Client: The target is a DUF3019 domain-containing protein from the bacterium Spongiibacter, possibly one domain of a longer chain. The starting binder is an antibody Fv.
Target sequence: MKAVMATKVLIGCLSVSAWCYGAEPEQCLNWTVETHNSASKASSCAYYMRDKVSTRFLVQNQCESRVSGVFSYTREDAVRPLSVQAFDVEPGEVEEVANPCDEAGDWRIQVSQVSY
Starting heavy and light chains: VH: QVQLQESGPGLVKPSETLSLTCTVSGGSISNSNYSWGWIRQPPGKGLEWIGSIDSNGNTKYNPSLKSRVTISVDTSKNQFSLKMNSMTAADTAVYYCARREISQFSIGTDEGPKGLDYWGQGTLVTVSS VL: QSALTQPPSVSGAPGQRVAISCTGSSANIGGDYAVHWYQQLPRTAPKLLIYGNTNRASGVPDRFSGSQSGTSASLVITGLQPEDEADYFCQSYDDSLKAKVFGTGTKVTVL

Predicted structure:
Amino acid sequence: MKAVMATKVLIGCLSVSAWCYGAEPEQCLNWTVETHNSASKASSCAYYMRDKVSTRFLVQNQCESRVSGVFSYTREDAVRPLSVQAFDVEPGEVEEVANPCDEAGDWRIQVSQVSY
Amino acid sequence: QVQLQESGPGLVKPSETLSLTCTVSGGSISNSNYSWGWIRQPPGKGLEWIGSIDSNGNTKYNPSLKSRVTISVDTSKNQFSLKMNSMTAADTAVYYCARREISQFSIGTDEGPKGLDYWGQGTLVTVSS
Amino acid sequence: QSALTQPPSVSGAPGQRVAISCTGSSANIGGDYAVHWYQQLPRTAPKLLIYGNTNRASGVPDRFSGSQSGTSASLVITGLQPEDEADYFCQSYDDSLKAKVFGTGTKVTVL
């Protein structure tokens, strides 16, 4: 099982004019989501957890400055986050913010407090 | 304005397979922000969740029904469907299709888990010889 | 045995307050799974009233409010109106059943 899915969230100005620069740090962060079964080397799941899915959350800082923020993930139907993580990424770098192992990889994701 | 409409036979014989279709208008079933569900209600009784499907074809089923239920999507027709095998009199109910907003990424405020915000009118399915 | 239990009926006069309880367990409401509320007028489909324990759906009057505490949730209708006469269902997710579950339903009668 080597299927890898990546989902990007495009945040920012999609206008085609010169006044649409990525001035806000949220607008120059590139988020990637990967899913892996327990047989994958990228999976956070133990091999015996054949019915579990590893969901790897990655952020790439495409800004010119260091960016920090808070990343949280919550089960789809739950109210409170299962985990809250701080991230702090240098320009051009990619960071794995979280990699939960769970049944069905449907997560509600919140990114907040994003700043230079 | 999103509207959902169930269609299919109103009468099914015991042991046969129910096949229902939900047609979505005023919105796209391919929109990844939503999942599409089936719920049933026996006459004069409460509601039972059957299952759901998202725009990628990923399904979730009520484990009590999973062995005989299949939910599928047809993006070219903007429809999703329910098949339920081995029907019995206990399956007589009004069948509803419904929509749920699902979150992907939220920047800033998380609005929390969502409910079923649009429902079809429902279609009565009677299982009788 | 239903995962979410509601009183079969409640009643009130126009203008009064009624409350509908939804009693669950640690597998659902007590496990931090959200409660949603639906109104079902006679011979119609359910309509979403409250989602995520406390949030009113679009177009729902502010006389409807939801709350959650422990393993239970509550829907409160203040200023009861004749058009509020309907069946009301709570809904959550149950992690032991691995399914969305609906409450047993409550008929609200306006006297």
Where does the binder sit?

Consultant: On a strand surface and its neighboring loops. The strands offer a greasy patch, including target Trp31, Phe57, Phe71, Ile109 and Val111, with target Arg108 nearby. The loops carry acidic target residues: Glu76, Asp77, Glu103 and Asp106. In the starting design, heavy-chain Phe105 covers Trp31 and Ile109, while heavy-chain Lys60 and Arg100 and light-chain Lys98 and Lys100 pair with the acids. Residues are counted straight along each chain. Both the structures and the binding outcomes discussed here are computed estimates, and none has been measured.

Client: Begin with heavy-chain R100K, in CDR-H3. What does it do?

Consultant: Predicted affinity is essentially unchanged, so the starting design stays the reference. Arg100 forms salt bridges with target Glu76 and Asp77 and also rests against Glu76. Lys100 keeps both salt bridges but not that packing. The likely reason for the tie is that the positive charge is preserved.

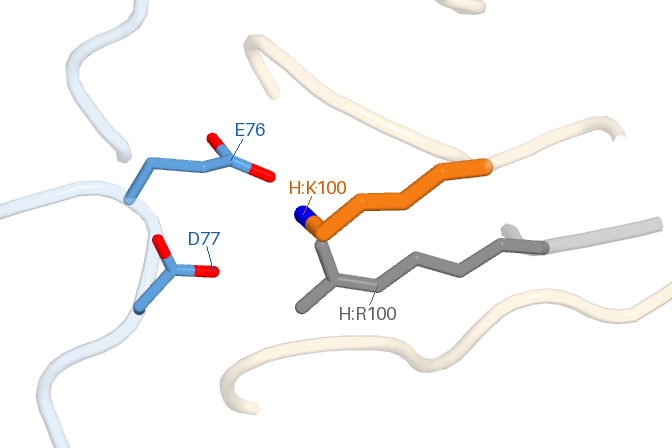
Heavy-chain R100K, with the old side chain in gray, the new one in orange, and target Glu76 and Asp77 in blue. Only one of the repeated predictions is pictured each time, with dashes for its possible hydrogen bonds; the text counts only contacts that most of the models share.

Client: And light-chain K98R, in CDR-L3?

Consultant: No real change in predicted affinity, and the reference stands. Lys98 makes a salt bridge with target Glu103, and Arg98 makes the same one. Either positive side chain seems able to serve this acid.

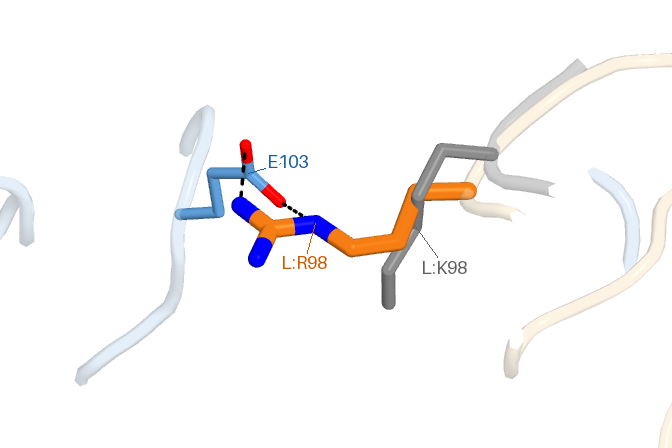
Light-chain K98R beside target Glu103.

Client: Next, a triple variant: heavy-chain Q104L + G112R, both in CDR-H3, with light-chain A34E in CDR-L1.

Consultant: This combination is expected to reduce affinity severely; the reference is kept. Leu104 retains the backbone pairing with target Ile109 that Gln104 had. Arg112, however, brings positive charge close to target Arg108, and Glu34 brings negative charge close to target Asp77, although position 34 keeps its backbone pairing there. Repulsion at those two places may contribute. The whole binder also shifts, so no single substitution can be blamed.

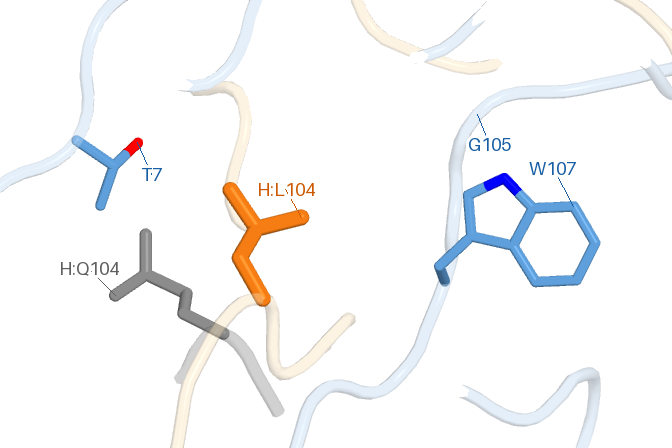
Heavy-chain Q104L, with target Thr7, Gly105 and Trp107.

Client: What about heavy-chain K60R + F105D, one in CDR-H2 and the other in CDR-H3?

Consultant: Predicted affinity is far lower, and the reference does not move. Lys60 had salt bridges with target Glu76 and Asp106, and Phe105 lay on target Trp31 and Ile109. The variant has no reliable modelled placement, so its new contacts can't be read. A charged aspartate is probably a poor replacement for an aromatic ring on a greasy patch, but the pair was not separated.

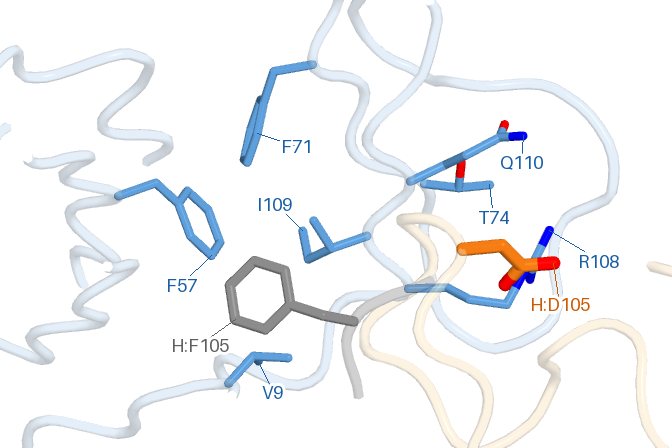
Heavy-chain F105D, laid onto the earlier design's pose, with target Val9, Phe57, Phe71, Thr74, Arg108, Ile109 and Gln110.

Client: Heavy-chain D110E, still in CDR-H3?

Consultant: Predicted affinity holds level, leaving the reference as it was. Asp110 has a salt bridge with target Arg108 and packs against Arg108 and Gln110. Glu110 keeps the salt bridge and the Gln110 packing. Retaining the negative charge probably matters more here than the extra length.

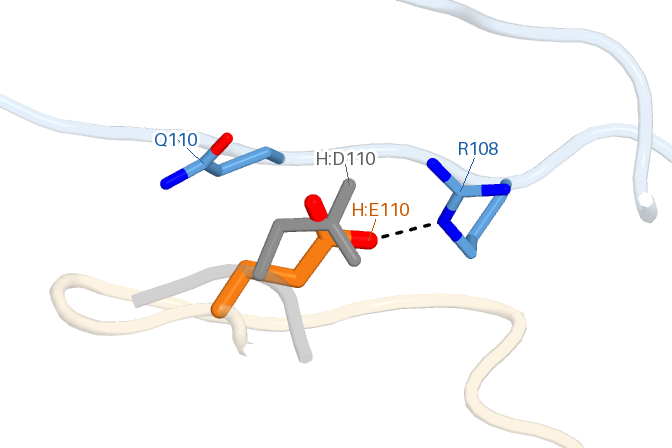
Heavy-chain D110E near target Arg108 and Gln110.

Client: Then heavy-chain Q104R + F105W, in CDR-H3, with light-chain D32N in CDR-L1.

Consultant: Predicted affinity is higher, and this variant becomes the reference, carrying all three substitutions. Trp105 reaches well beyond Phe105's two partners, touching target Val9, Trp31, Phe57, Phe71, Ile109 and Val111. Arg104 keeps the backbone pairing with Ile109. Asn32 gives up Asp32's salt bridge with target Arg80 but still pairs with Val79 through its backbone. The larger aromatic surface is a plausible source of the gain, though the three changes were not tested apart.

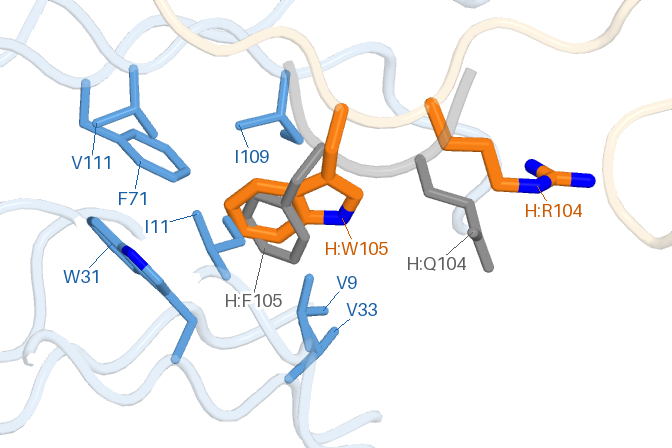
Heavy-chain Q104R and F105W, with target Val9, Ile11, Trp31, Val33, Phe71, Ile109 and Val111.

Client: On top of that, heavy-chain S55G + I107F, in CDR-H2 and CDR-H3?

Consultant: This pair is expected to enhance affinity further, and both substitutions join the reference. Position 55 has no lasting contact with the target before or after. Ile107 leaned on target Ile11 and Glu26; Phe107 instead packs against Trp31 and Val111. The aromatic ring may suit that greasy surface better, but a contribution from Gly55 can't be excluded.

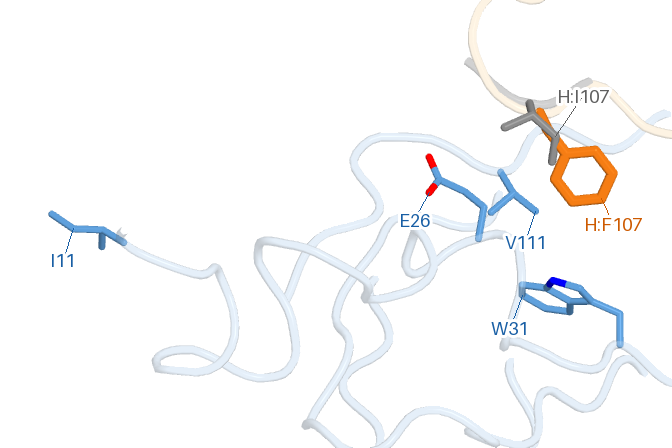
Heavy-chain I107F, with target Ile11, Glu26, Trp31 and Val111.

Client: Heavy-chain P113K, near the end of CDR-H3?

Consultant: Much lower predicted affinity, so the reference is retained. Pro113 packs against target Asp77 and Ala78. With Lys113 the model finds no dependable arrangement, leaving no new contacts to interpret. A long, charged side chain may simply fit this packed spot less well than compact, uncharged proline.

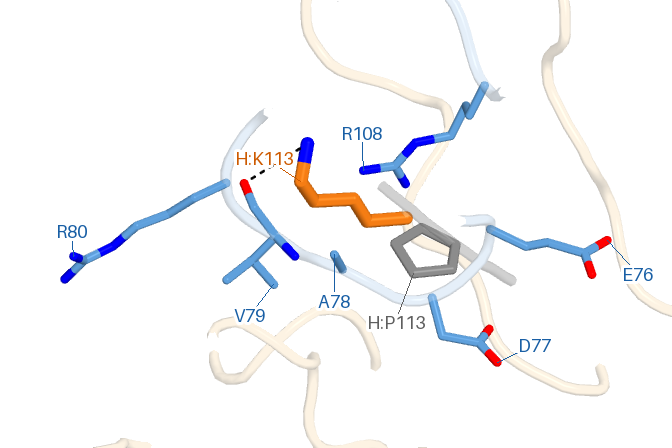
Heavy-chain P113K, with target Glu76, Asp77, Ala78, Val79, Arg80 and Arg108.

Client: Suppose that position becomes acidic: heavy-chain P113E, with light-chain N32S + Y93H in CDR-L1 and CDR-L3.

Consultant: Predicted affinity again falls a long way, and the reference stays. Glu113 gains a salt bridge with target Arg108 but sits close to Asp77, which is also negative; that repulsion may offset the gain. Ser32 keeps the backbone pairing with target Val79 and bonds to Arg80's side chain, but loses its packing on Val79. His93 still packs against Asp77, as Tyr93 did. Heavy-chain Phe107 also loses Trp31. The shares of the three substitutions remain unknown.

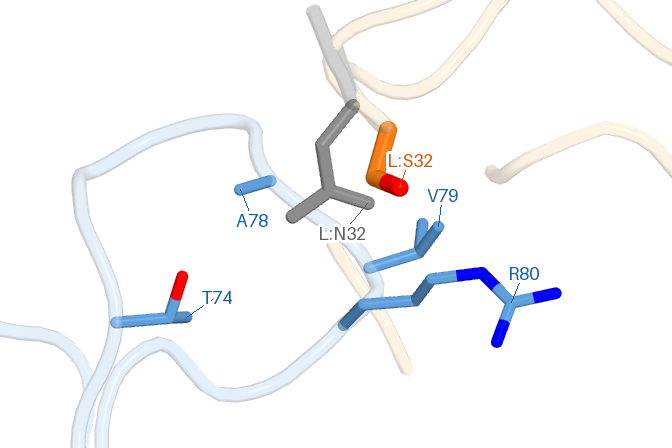
Light-chain N32S, with target Thr74, Ala78, Val79 and Arg80.

Client: Heavy-chain S106Y, in the middle of CDR-H3?

Consultant: It is expected to reduce affinity, clearly though not drastically, and is not adopted. Ser106 and Tyr106 both keep backbone hydrogen bonds with target Ile109 and Val111. Tyr106 exchanges packing on Gln110 for packing on Arg108, while heavy-chain Lys60 loses its salt bridge with Glu76. The added bulk may be unwelcome here.

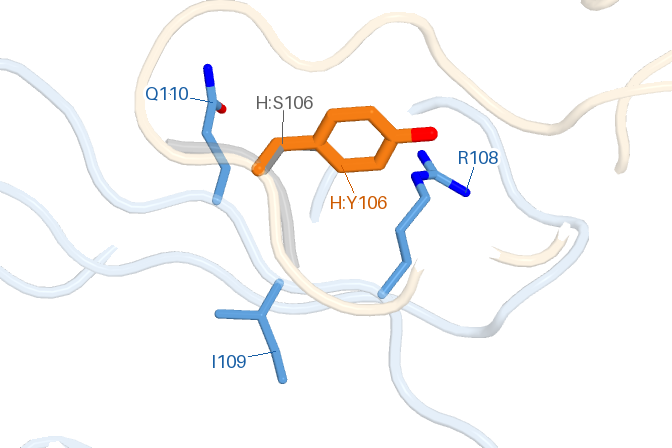
Heavy-chain S106Y, with target Arg108, Ile109 and Gln110.

Client: Now heavy-chain K60R + R104L, with light-chain N32D.

Consultant: Predicted affinity is far lower, and the reference holds. Arg60 keeps the salt bridge with target Asp106 but not the one with Glu76. Leu104 keeps its backbone pairing with Ile109 but loses Arg104's salt bridge with Glu76. Asp32 regains a salt bridge with Arg80. Weaker charge pairing at Glu76 is a reasonable suspect, though the changes came together.

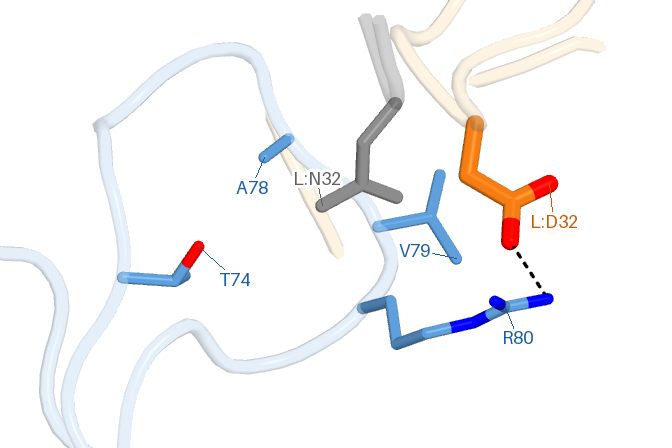
Light-chain N32D, with target Thr74, Ala78, Val79 and Arg80.

Client: Heavy-chain S103K, toward the start of that same CDR-H3 stretch?

Consultant: Predicted affinity is higher, and Lys103 enters the reference. The contacts don't explain why: Ser103 only grazes target Arg108, and so does Lys103. This was a lone substitution, so the predicted gain belongs to it, but its cause stays open.

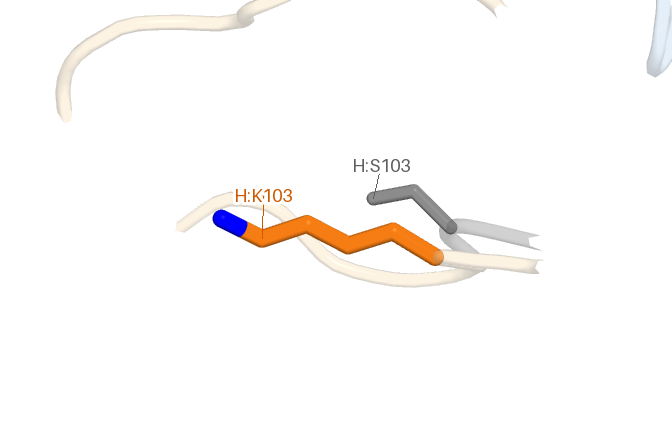
Heavy-chain S103K, with no target residue close enough to be drawn.

Client: Three CDR-H3 substitutions together: heavy-chain G108D + T109N + P113D.

Consultant: The variant is expected to reduce affinity, and the reference is unchanged. Asp108 keeps Gly108's backbone hydrogen bonds to target Gln110 and Val111, and Asn109 touches Gln110 as lightly as Thr109 did. Asp113 still packs against Arg108 but loses Ala78 and places its negative charge near Asp77, a likely source of strain. Phe107 also loses Trp31. The result can't be assigned to one position.

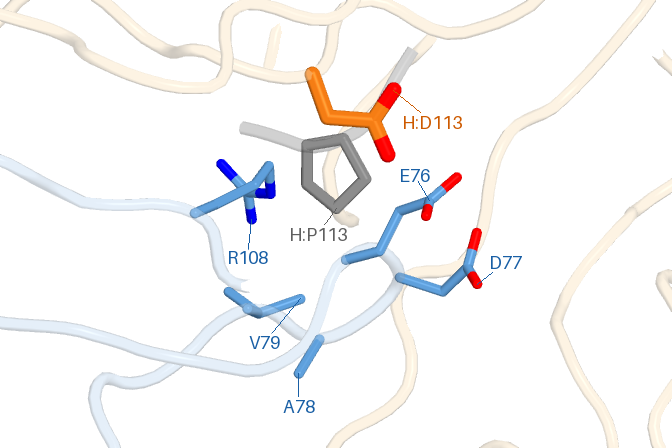
Heavy-chain P113D, with target Glu76, Asp77, Ala78, Val79 and Arg108.

Client: Try an aromatic there: heavy-chain G112R + P113Y, with light-chain N32D.

Consultant: Predicted affinity drops steeply, and the reference survives. There are new contacts: Arg112's side chain bonds to the backbone of target Val79, Tyr113 packs against Asp77, Ala78 and Val79, and Asp32 makes a salt bridge with Arg80. But three salt bridges vanish: heavy-chain Lys60 with Asp106, Arg104 with Glu76, and Asp110 with Arg108. Those losses may outweigh the gains; which substitution causes them is unclear.

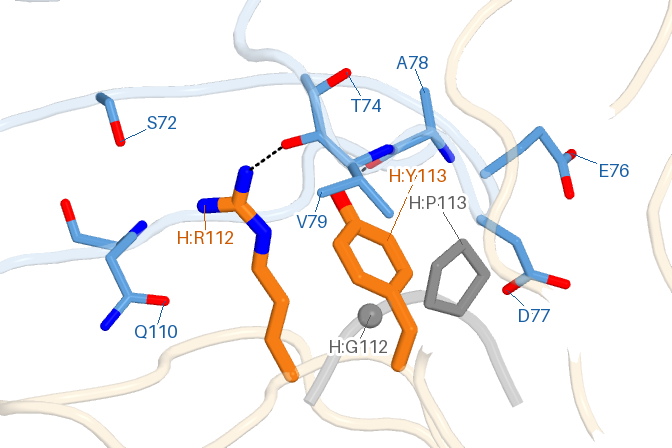
Heavy-chain G112R and P113Y, with target Ser72, Thr74, Glu76, Asp77, Ala78, Val79 and Gln110.

Client: Light-chain N32Y, by itself?

Consultant: Predicted affinity is about the same, so the reference keeps Asn32. Tyr32 retains the backbone pairing with target Val79 and the packing on Arg80. It loses the packing on Val79 and trades a hydrogen bond to Arg80's backbone for one to its side chain. The preserved contacts probably balance the lost ones.

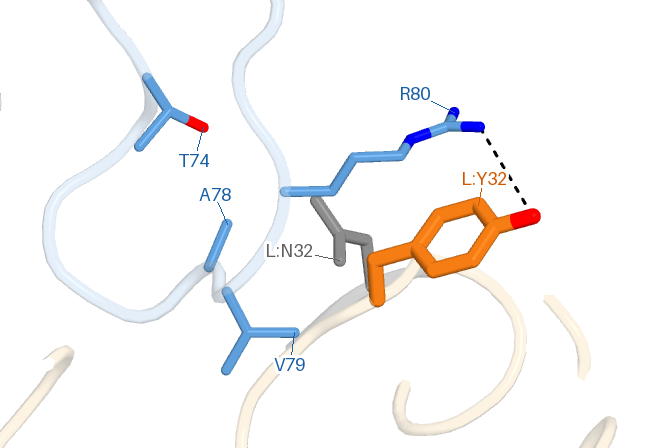
Light-chain N32Y, with target Thr74, Ala78, Val79 and Arg80.

Client: Heavy-chain R100Q + R104N + D110Y, all in CDR-H3?

Consultant: This is expected to reduce affinity greatly; the reference stays put. Gln100 hydrogen-bonds to target Glu76 and Asp77 where Arg100 had salt bridges. Asn104 loses the salt bridge with Glu76, and Tyr110 loses the one with Arg108, bonding to Ala78's backbone instead. Removing three charges that match the target plausibly hurts, though their separate effects are unknown.

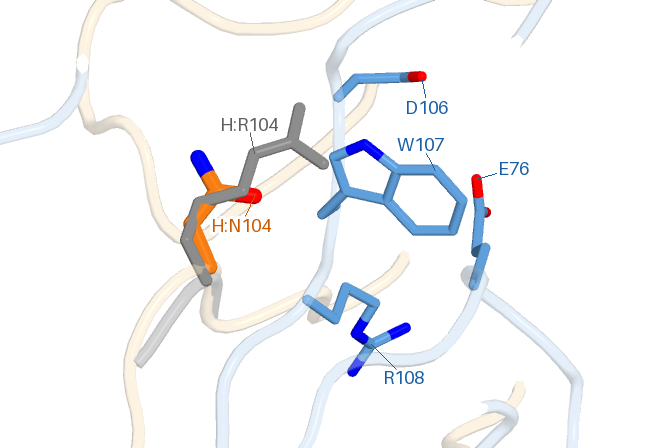
Heavy-chain R104N, with target Glu76, Asp106, Trp107 and Arg108.

Client: And heavy-chain R100F + F107M?

Consultant: Predicted affinity is far lower, and neither substitution is kept. Phe100 packs against target Glu76 but cannot replace Arg100's salt bridges with Glu76 and Asp77. Met107 keeps Val111 but loses Trp31. Losing a positive charge beside two acids is a likely cost, but the loss of the aromatic at 107 is tangled up with it.

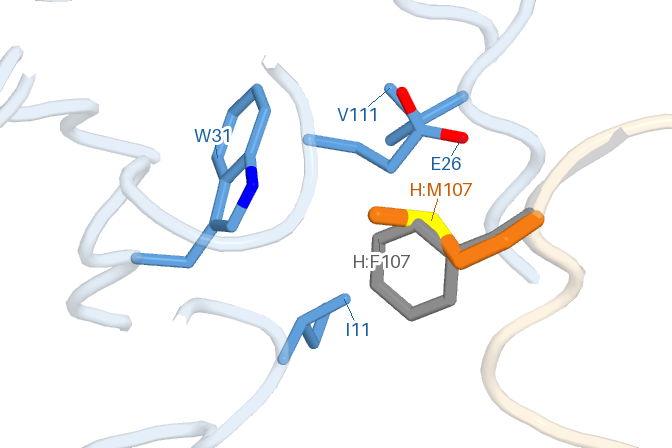
Heavy-chain F107M, with target Ile11, Glu26, Trp31 and Val111.

Client: Which design stands as the overall best?

Consultant: The reference carrying heavy-chain S55G + S103K + Q104R + F105W + I107F and light-chain D32N. Its predicted affinity is far higher than the starting design's.
Best heavy and light chains: VH: QVQLQESGPGLVKPSETLSLTCTVSGGSISNSNYSWGWIRQPPGKGLEWIGSIDGNGNTKYNPSLKSRVTISVDTSKNQFSLKMNSMTAADTAVYYCARREIKRWSFGTDEGPKGLDYWGQGTLVTVSS VL: QSALTQPPSVSGAPGQRVAISCTGSSANIGGNYAVHWYQQLPRTAPKLLIYGNTNRASGVPDRFSGSQSGTSASLVITGLQPEDEADYFCQSYDDSLKAKVFGTGTKVTVL

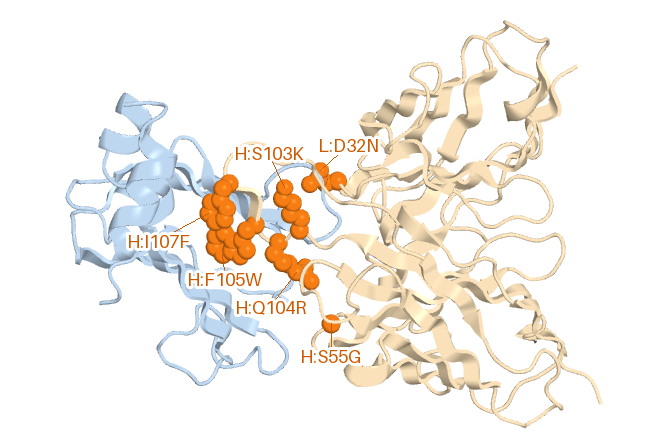
The whole complex, target pale blue and binder pale orange, with side chains that differ from the start shown as orange spheres.

Client: What, then, does this target want from a binder?

Consultant: The predictions favor large aromatics over the greasy strands: heavy-chain Trp105 across target Trp31, Val33, Phe57, Phe71, Ile109 and Val111, and Phe107 on Trp31 and Val111. Aspartate at 105 and methionine at 107 appear only in losing combinations.

Around the acidic loops, they favor positive charge. Heavy-chain 100 accepts arginine or lysine, as does light-chain 98; heavy-chain Lys60 and Arg104 and light-chain Lys100 also form salt bridges. Opposite target Arg108, heavy-chain 110 should be acidic, with aspartate and glutamate about equal.

Keep heavy-chain 106 small, and keep the backbone pairing of heavy-chain 104, 106 and 108 along the target strand. Keep proline at heavy-chain 113: lysine alone does badly, and glutamate, aspartate and tyrosine all sit in losing combinations. Light-chain 32 is more forgiving, since asparagine and tyrosine come out level. Lysine at heavy-chain 103 helps for reasons the contacts don't show.

Avoid negative charge near target Asp77, positive charge crowding Arg108, and trading away the charges that pair with Glu76. Where substitutions came together, treat these as leads to test one at a time.